User: What are the two sequences, and where does the binder sit?

Reply: The target is Peroxin-7 from Acalyptratae flies, a receptor that helps import proteins into peroxisomes. Target: MQSKTHTTTDRHGYSLRFSPFEANYLLLATSQLYGLAGGGSLFLLSQNSTSDGQSPNLSELCRLEWSDGLFDVAWCPYAADVAATASGDGSLQIWSGLDAEAAEGQETPKQPLICLQEHKNEIYSLDWGEQWNYHTLLSASWDRTLKLWDCNRQHSITTFVNP
The binder is an 81-residue miniprotein. Starting binder: EELRFKRGGDPDKIDDFEIESLKPFDNPGEVVLRARLADGEVLEIVPNDDDTVTVTIYDADDNVLETKTKSLAFVESLFVA

The two are predicted to dock like this:
Amino acid sequence: MQSKTHTTTDRHGYSLRFSPFEANYLLLATSQLYGLAGGGSLFLLSQNSTSDGQSPNLSELCRLEWSDGLFDVAWCPYAADVAATASGDGSLQIWSGLDAEAAEGQETPKQPLICLQEHKNEIYSLDWGEQWNYHTLLSASWDRTLKLWDCNRQHSITTFVNP
Amino acid sequence: EELRFKRGGDPDKIDDFEIESLKPFDNPGEVVLRARLADGEVLEIVPNDDDTVTVTIYDADDNVLETKTKSLAFVESLFVA
């Protein structure tokens, strides 16, 4: 029997995304206190059958922590274990190693591979897709801008003033 | 195919906060929101003069646990329909 850790606040889910490579995998971006304060967690979840085989359960394969809320998550369309998160501190994280081995024998805490800090305010939406080029990531922020990112750069390639 | 999952975190825990006072956010330098959190913690919001707010969390003994700066527009969106 395992005990659970008590916290003073609950986390609210903001984005849930199925893996484009592994149908059973999902990422869930969460924030404490609606993003006003506290941190955020990115959960890697797996759908699996119980021993009775009747219904899928969600199990937590790993959990990644960030120092501010996470409001969106996007799987990388060309690397099965990579995803980006949007944070309330205006930063965007690229995480790697998001697979079943991440859970095996691992003690958190994993750090992001890349952290991009150009937006001035909370990022609320990400899109990582082939609309332009599948190496391209798009972010939207409460700083009233959209930013276009190339995965191979340390900064945005284009900034649009958002309506 | 999107699953909306509101409950992130521990499903057996429910944390509420209770708003004790709230006033218009066009009062820079004043506490415009005070809310009680679990375990005697208090959250206060103070607007600044630059379209940001300062959010502070205090413990039950009035020690500062956390301070963060957030955009005014984001915070207003949480409290205005």
In the modelled complex, the binder covers target loops around Leu33 to Gly38, Ser67 and Asp68, Gly88 and Asp89, and Asn121 and Glu122, with His12, Phe71 and Trp142 also in the site. The binder's Glu66, Lys68 and Lys70, on its last strand, supply much of the polar contact, while Phe74, Val75 and Leu78 on the following helix add mostly nonpolar packing. All of this is computed, structures and effects on binding alike; nothing here is measured.

User: Trial 1 makes the mutation lysine 13 to serine, in a binder loop. What does it do to the binder's affinity for the target?

Reply: It raises it, by prediction, and the variant becomes the parent. Lys13 only grazes the target's Asp10, and Ser13 has no steady contact. The whole binder shifts in the model: its Phe5 now packs against the target's Tyr34, while its Leu78 leaves that tyrosine. The contacts don't clearly explain the gain.

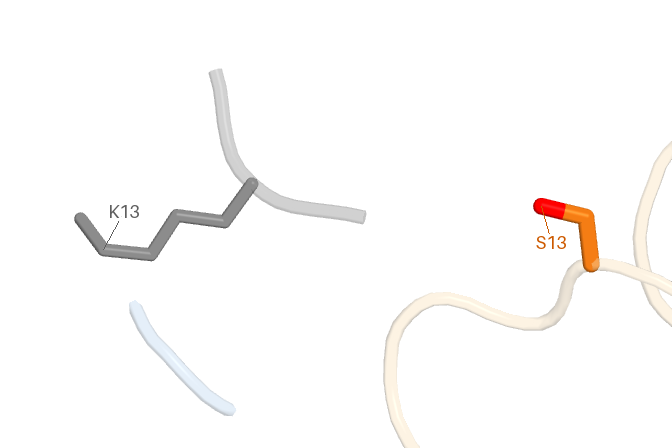
Lysine 13 (gray) to serine (orange) on the binder, with the old binder laid onto the new pose; no target residue (blue) is close enough to be drawn. Dashes in these pictures mark polar contacts in a single prediction; the discussion ignores those that don't recur across predictions.

User: Trial 2 takes aspartate 12, next door in the same loop, to asparagine. Is binding enhanced or reduced?

Reply: Neither; predicted binding is essentially unaltered, and the parent stays. Neither Asp12 nor Asn12 has a steady target contact, so removing the charge probably has little to act on.

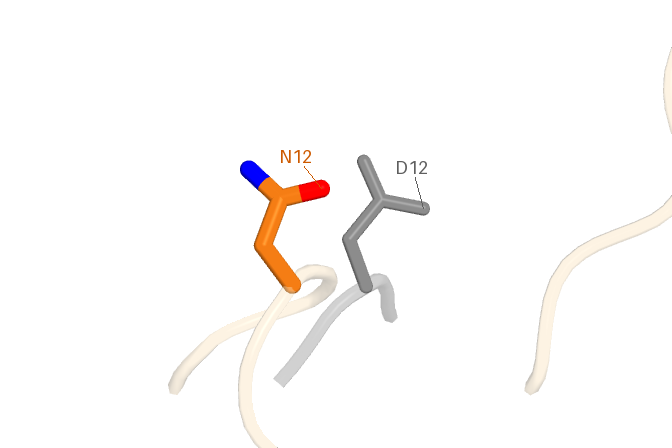
Aspartate 12 to asparagine on the binder, with no target residue close enough to be drawn.

User: Trial 3 pairs two mutations, arginine 7 to lysine in a loop and lysine 70 to arginine on the last strand. Does the variant gain or lose affinity relative to the parent?

Reply: It is predicted to lose affinity, so the parent stays. Arg7 packs on the target's Tyr34, and Lys7 does not. Arg70 keeps the salt bridge to the target's Asp68 and the hydrogen bonds to the backbone of Gly35 and Gly88. Nearby, the binder's Glu66 comes off the target's Ala37. The lost Tyr34 contact may matter, but the pair can't be separated.

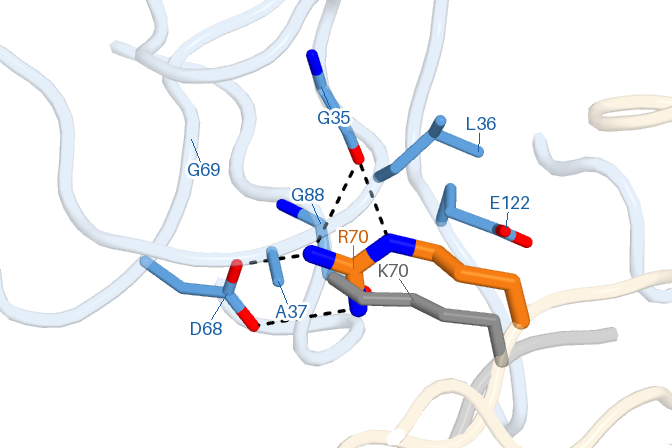
Lysine 70 to arginine on the binder, near target residues Gly35, Asp68, Gly88 and Glu122.

User: Trial 4 is leucine 37 to asparagine, on the binder's second strand. What does that do to affinity?

Reply: The models expect it to rise, and this variant becomes the parent. Leu37 hardly meets the target's Leu33, and Asn37 has no steady contact, so little is given up there; a polar side chain may simply suit this exposed edge better. Elsewhere, the binder's Asp15 now hydrogen-bonds to the target's His12 and Ile14 packs on Leu36, though Phe17 leaves Tyr34.

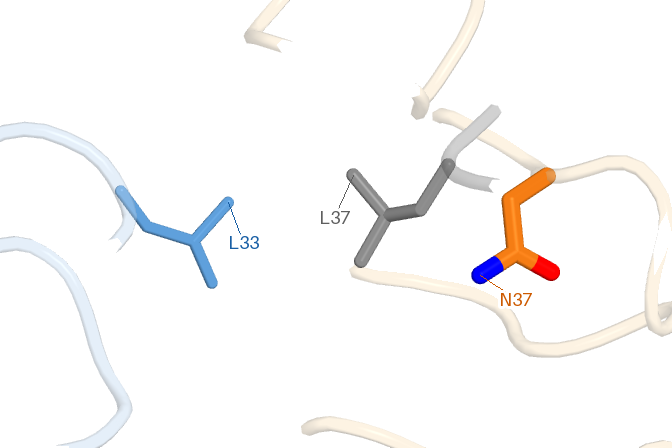
Leucine 37 to asparagine on the binder, near the target's Leu33.

User: Trial 5 puts a charge on the third strand: valine 46 to glutamate. What is the binding consequence?

Reply: Binding is predicted to be unaltered, and the parent stays. Neither side chain has a steady contact with the target, which probably explains why the added charge goes unnoticed.

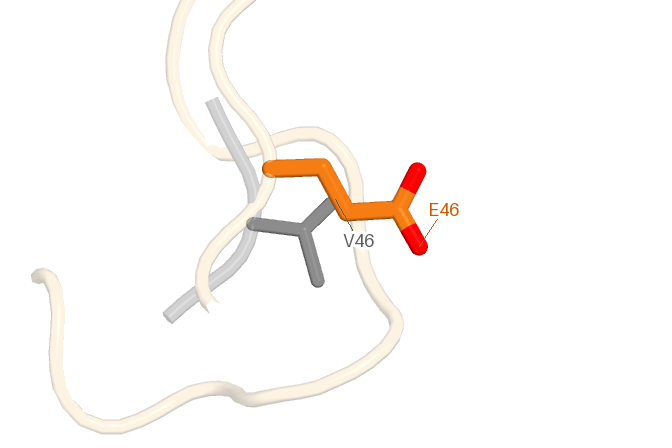
Valine 46 to glutamate on the binder, with no target residue close enough to be drawn.

User: Trial 6 is beside it, isoleucine 45 to phenylalanine. Gain or loss?

Reply: Neither, according to the predictions; the parent stays. Ile45 lightly touches the target's Leu36, and the larger Phe45 packs on it properly. The binder's Asp15 also picks up a hydrogen bond to Tyr34, but Lys70 gives up its packing on Glu122. Those changes may offset one another.

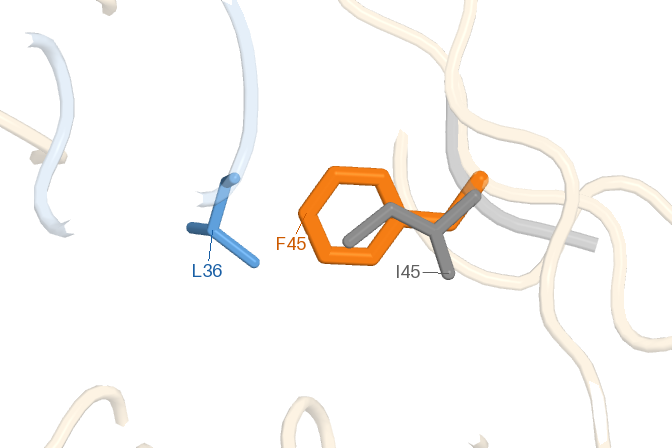
Isoleucine 45 to phenylalanine on the binder, against the target's Leu36.

User: Trial 7 changes aspartate 15, in the loop, to leucine. What happens to affinity?

Reply: It falls sharply in the predictions, and the parent stays. Asp15 hydrogen-bonds to the target's His12 and packs on His12 and Leu33. Leu15 loses all of that and lies against Asp10 instead, while the binder shifts and its Ile14 leaves Tyr34. A likely reason is that leucine cannot replace the hydrogen bond.

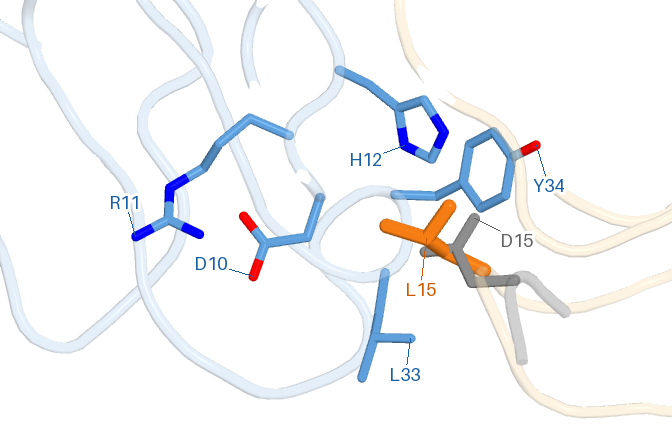
Aspartate 15 to leucine on the binder, near target residues Asp10, His12, Leu33 and Tyr34.

User: Trial 8 is aspartate 15 to methionine. How does that variant bind?

Reply: Much more weakly, by prediction, so the parent stays. Met15 has no steady target contact, the binder shifts again, and Ile14 loses both Tyr34 and Leu36. Like leucine, methionine has no charge and can't supply the hydrogen bond to His12, which probably contributes.

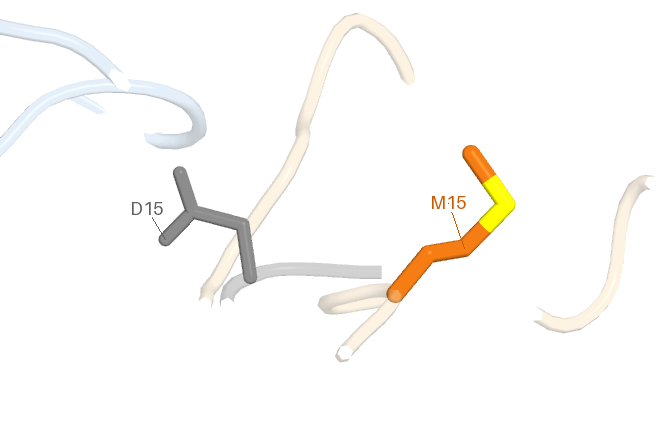
Aspartate 15 to methionine on the binder, with the old binder laid onto the new pose; no target residue is close enough to be drawn.

User: Trial 9 returns to position 45, isoleucine to glutamate this time. Does it gain or lose affinity against the parent?

Reply: It loses affinity in the predictions, and the parent stays. Glu45 still only brushes the target's Leu36, so the contact list hardly changes. The plausible reason is a charge placed beside a nonpolar side chain.

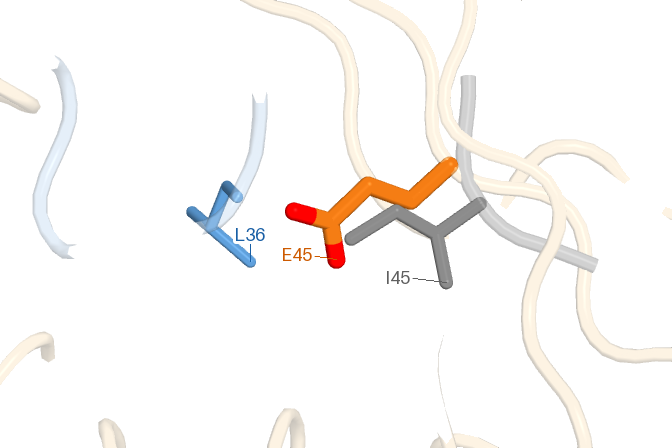
Isoleucine 45 to glutamate on the binder, near the target's Leu36.

User: Trial 10 takes isoleucine 14, in the loop, to serine. What does that do?

Reply: It lowers predicted affinity by a large margin; the parent stays. Ile14 packs on the target's Tyr34 and Leu36, whereas Ser14 holds neither. The binder shifts, and neighbouring Asp15 loses His12 as well. Serine is probably too small and polar to fill isoleucine's place.

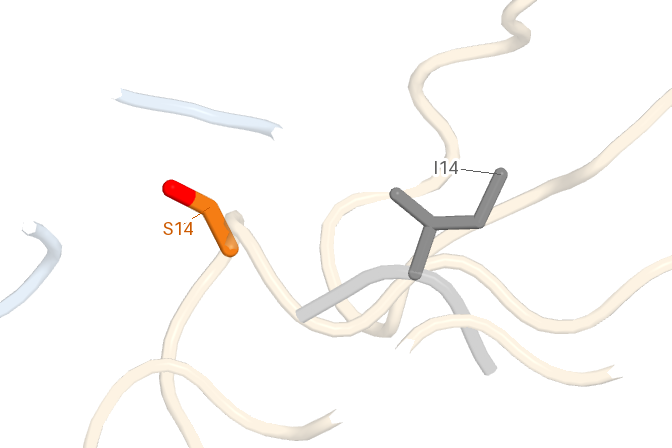
Isoleucine 14 to serine on the binder, with the old binder laid onto the new pose; no target residue is close enough to be drawn.

User: Trial 11 combines phenylalanine 5 to tyrosine with glutamate 66 to alanine. What is the consequence for binding?

Reply: Strongly reduced binding, the models say, and the parent stays. Tyr5 keeps its packing on the target's Tyr34 and adds a hydrogen bond to it. Ala66 loses Glu66's packing on Ala37 and its hydrogen bond to the backbone of Gly38. That points towards position 66, though the two mutations aren't tested apart.

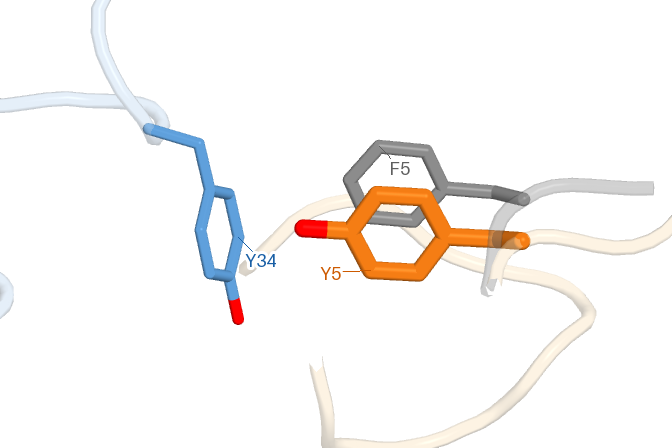
Phenylalanine 5 to tyrosine on the binder, against the target's Tyr34.

User: Trial 12 restores lysine at serine 13 and also changes proline 47 to leucine, on the third strand. Gain or loss?

Reply: No meaningful change is predicted, and the parent stays. None of the side chains, old or new, has a steady target contact. Restoring Lys13 costs nothing visible here, so the benefit of Ser13 in trial 1 may depend on its setting, unless Leu47 masks a loss.

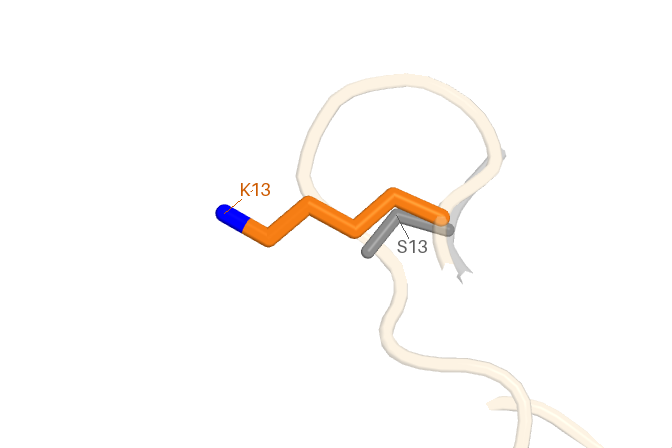
Serine 13 to lysine on the binder, with no target residue close enough to be drawn.

User: Trial 13 joins lysine 68 to leucine, on the last strand, with phenylalanine 74 to tyrosine, on the helix. What happens to affinity?

Reply: It drops steeply, by prediction, and the parent stays. Lys68 has a salt bridge to the target's Asp68 and hydrogen bonds to the backbone of Gly38 and Ser67; Leu68 only packs on Ala37. Tyr74 gains hydrogen bonds to Tyr14 and the backbone of Tyr34, but leaves Gly35. The binder also shifts. The lost charge pairing is a likely cause, though not an isolated one.

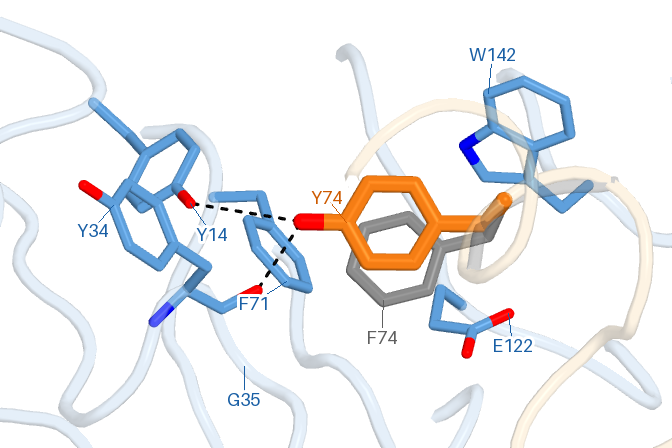
Phenylalanine 74 to tyrosine on the binder, near target residues Tyr14, Tyr34, Phe71, Glu122 and Trp142.

User: Trial 14 uses lysine 68 to leucine again, now with glutamate 66 to lysine. How does this one bind?

Reply: Far worse than the parent in the predictions, so the parent stays. Lys66 still hydrogen-bonds to the backbone of the target's Gly38, and adds Ser67, but drops Ala37. Leu68 again forfeits the salt bridge to Asp68. That loss is common to both variants carrying Leu68, which makes it a reasonable suspect.

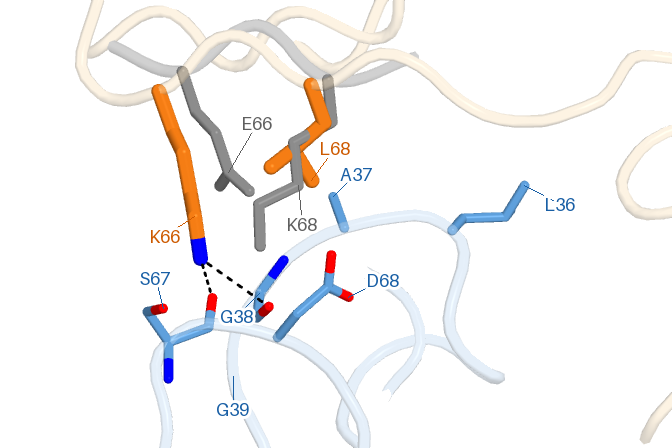
Glutamate 66 to lysine and lysine 68 to leucine on the binder, near target residues Ala37, Gly38, Ser67 and Asp68.

User: Trial 15 sets isoleucine 57 to phenylalanine, on the fourth strand, alongside lysine 70 to leucine. Does affinity go up or down?

Reply: Down, the predictions say, and the parent stays. Phe57 loses Ile57's packing on the target's Ala37. Leu70 packs on Leu36 and Glu122, but gives up the salt bridge to Asp68 and the hydrogen bonds to the backbone of Gly35 and Gly88. A new salt bridge from the binder's Asp51 to Arg144 doesn't make up for it. Either mutation could be responsible.

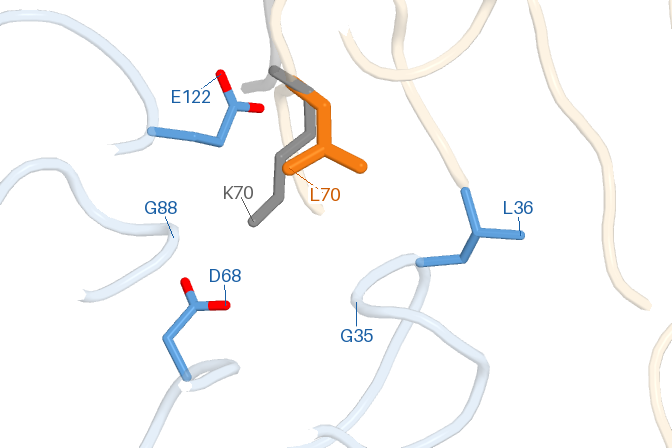
Lysine 70 to leucine on the binder, near target residues Gly35, Leu36, Asp68, Gly88 and Glu122.

User: Trial 16 changes glutamate 1 to glycine, at the start of the chain, and phenylalanine 74 to histidine. What is the binding consequence?

Reply: Enhanced binding, by prediction, and the variant becomes the parent. Position 1 touches nothing on the target before or after. His74 keeps Phe74's packing on Phe71, Glu122 and Trp142, loses Gly35, and adds a hydrogen bond to Glu122. The binder's Ser71 gives up its own side-chain hydrogen bond to Glu122 but now packs on Trp142. An aromatic ring that can also hydrogen-bond seems to suit this spot, though the mutations come as a pair.

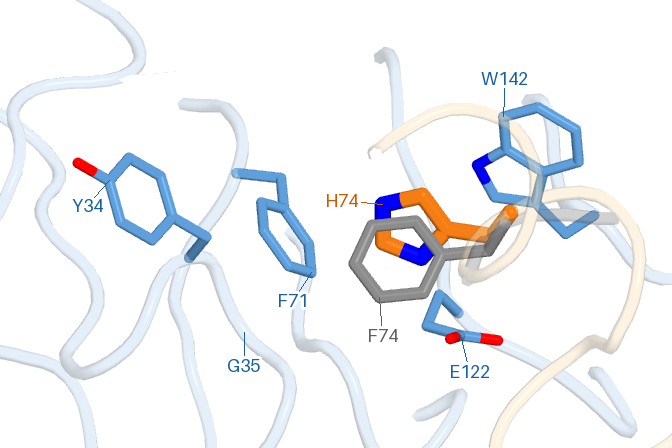
Phenylalanine 74 to histidine on the binder, near target residues Gly35, Phe71, Glu122 and Trp142.

User: So which design ends up best?

Reply: The one from trial 16, carrying serine 13, asparagine 37, glycine 1 and histidine 74. It is predicted to bind far better than the start, and the modelled interface is confident. Final binder: GELRFKRGGDPDSIDDFEIESLKPFDNPGEVVLRARNADGEVLEIVPNDDDTVTVTIYDADDNVLETKTKSLAHVESLFVA

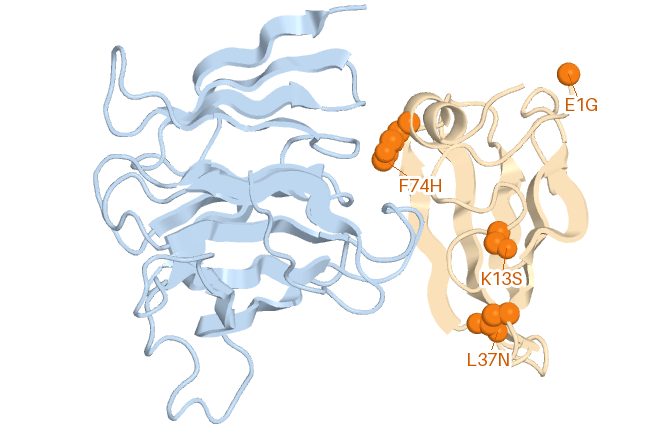
The whole final complex, target in pale blue and binder in pale orange, with the side chains that differ from the start as orange spheres.

User: What does this target want from a binder?

Reply: The predictions favor an acid at position 15, facing the target's His12, since leucine and methionine both fail badly there. Beside it, position 14 needs a nonpolar side chain of some size for Tyr34 and Leu36; serine is too little. Position 45 tolerates isoleucine or phenylalanine against Leu36, but not the charge of glutamate.

On the last strand, the safest choice is to keep lysine at 68 and 70, both paired with the target's Asp68, and glutamate at 66, by Ala37 and Gly38. Every variant that disturbs them does worse, though always with another mutation present. At 74, an aromatic side chain packs among Phe71, Glu122 and Trp142, and histidine looks promising, with the same caution. Polar asparagine is favored at 37, on the edge of the site. Positions 12 and 46, which don't touch the target, leave room for change. Above all, avoid trading the loop's acid or the strand's lysines for greasy side chains.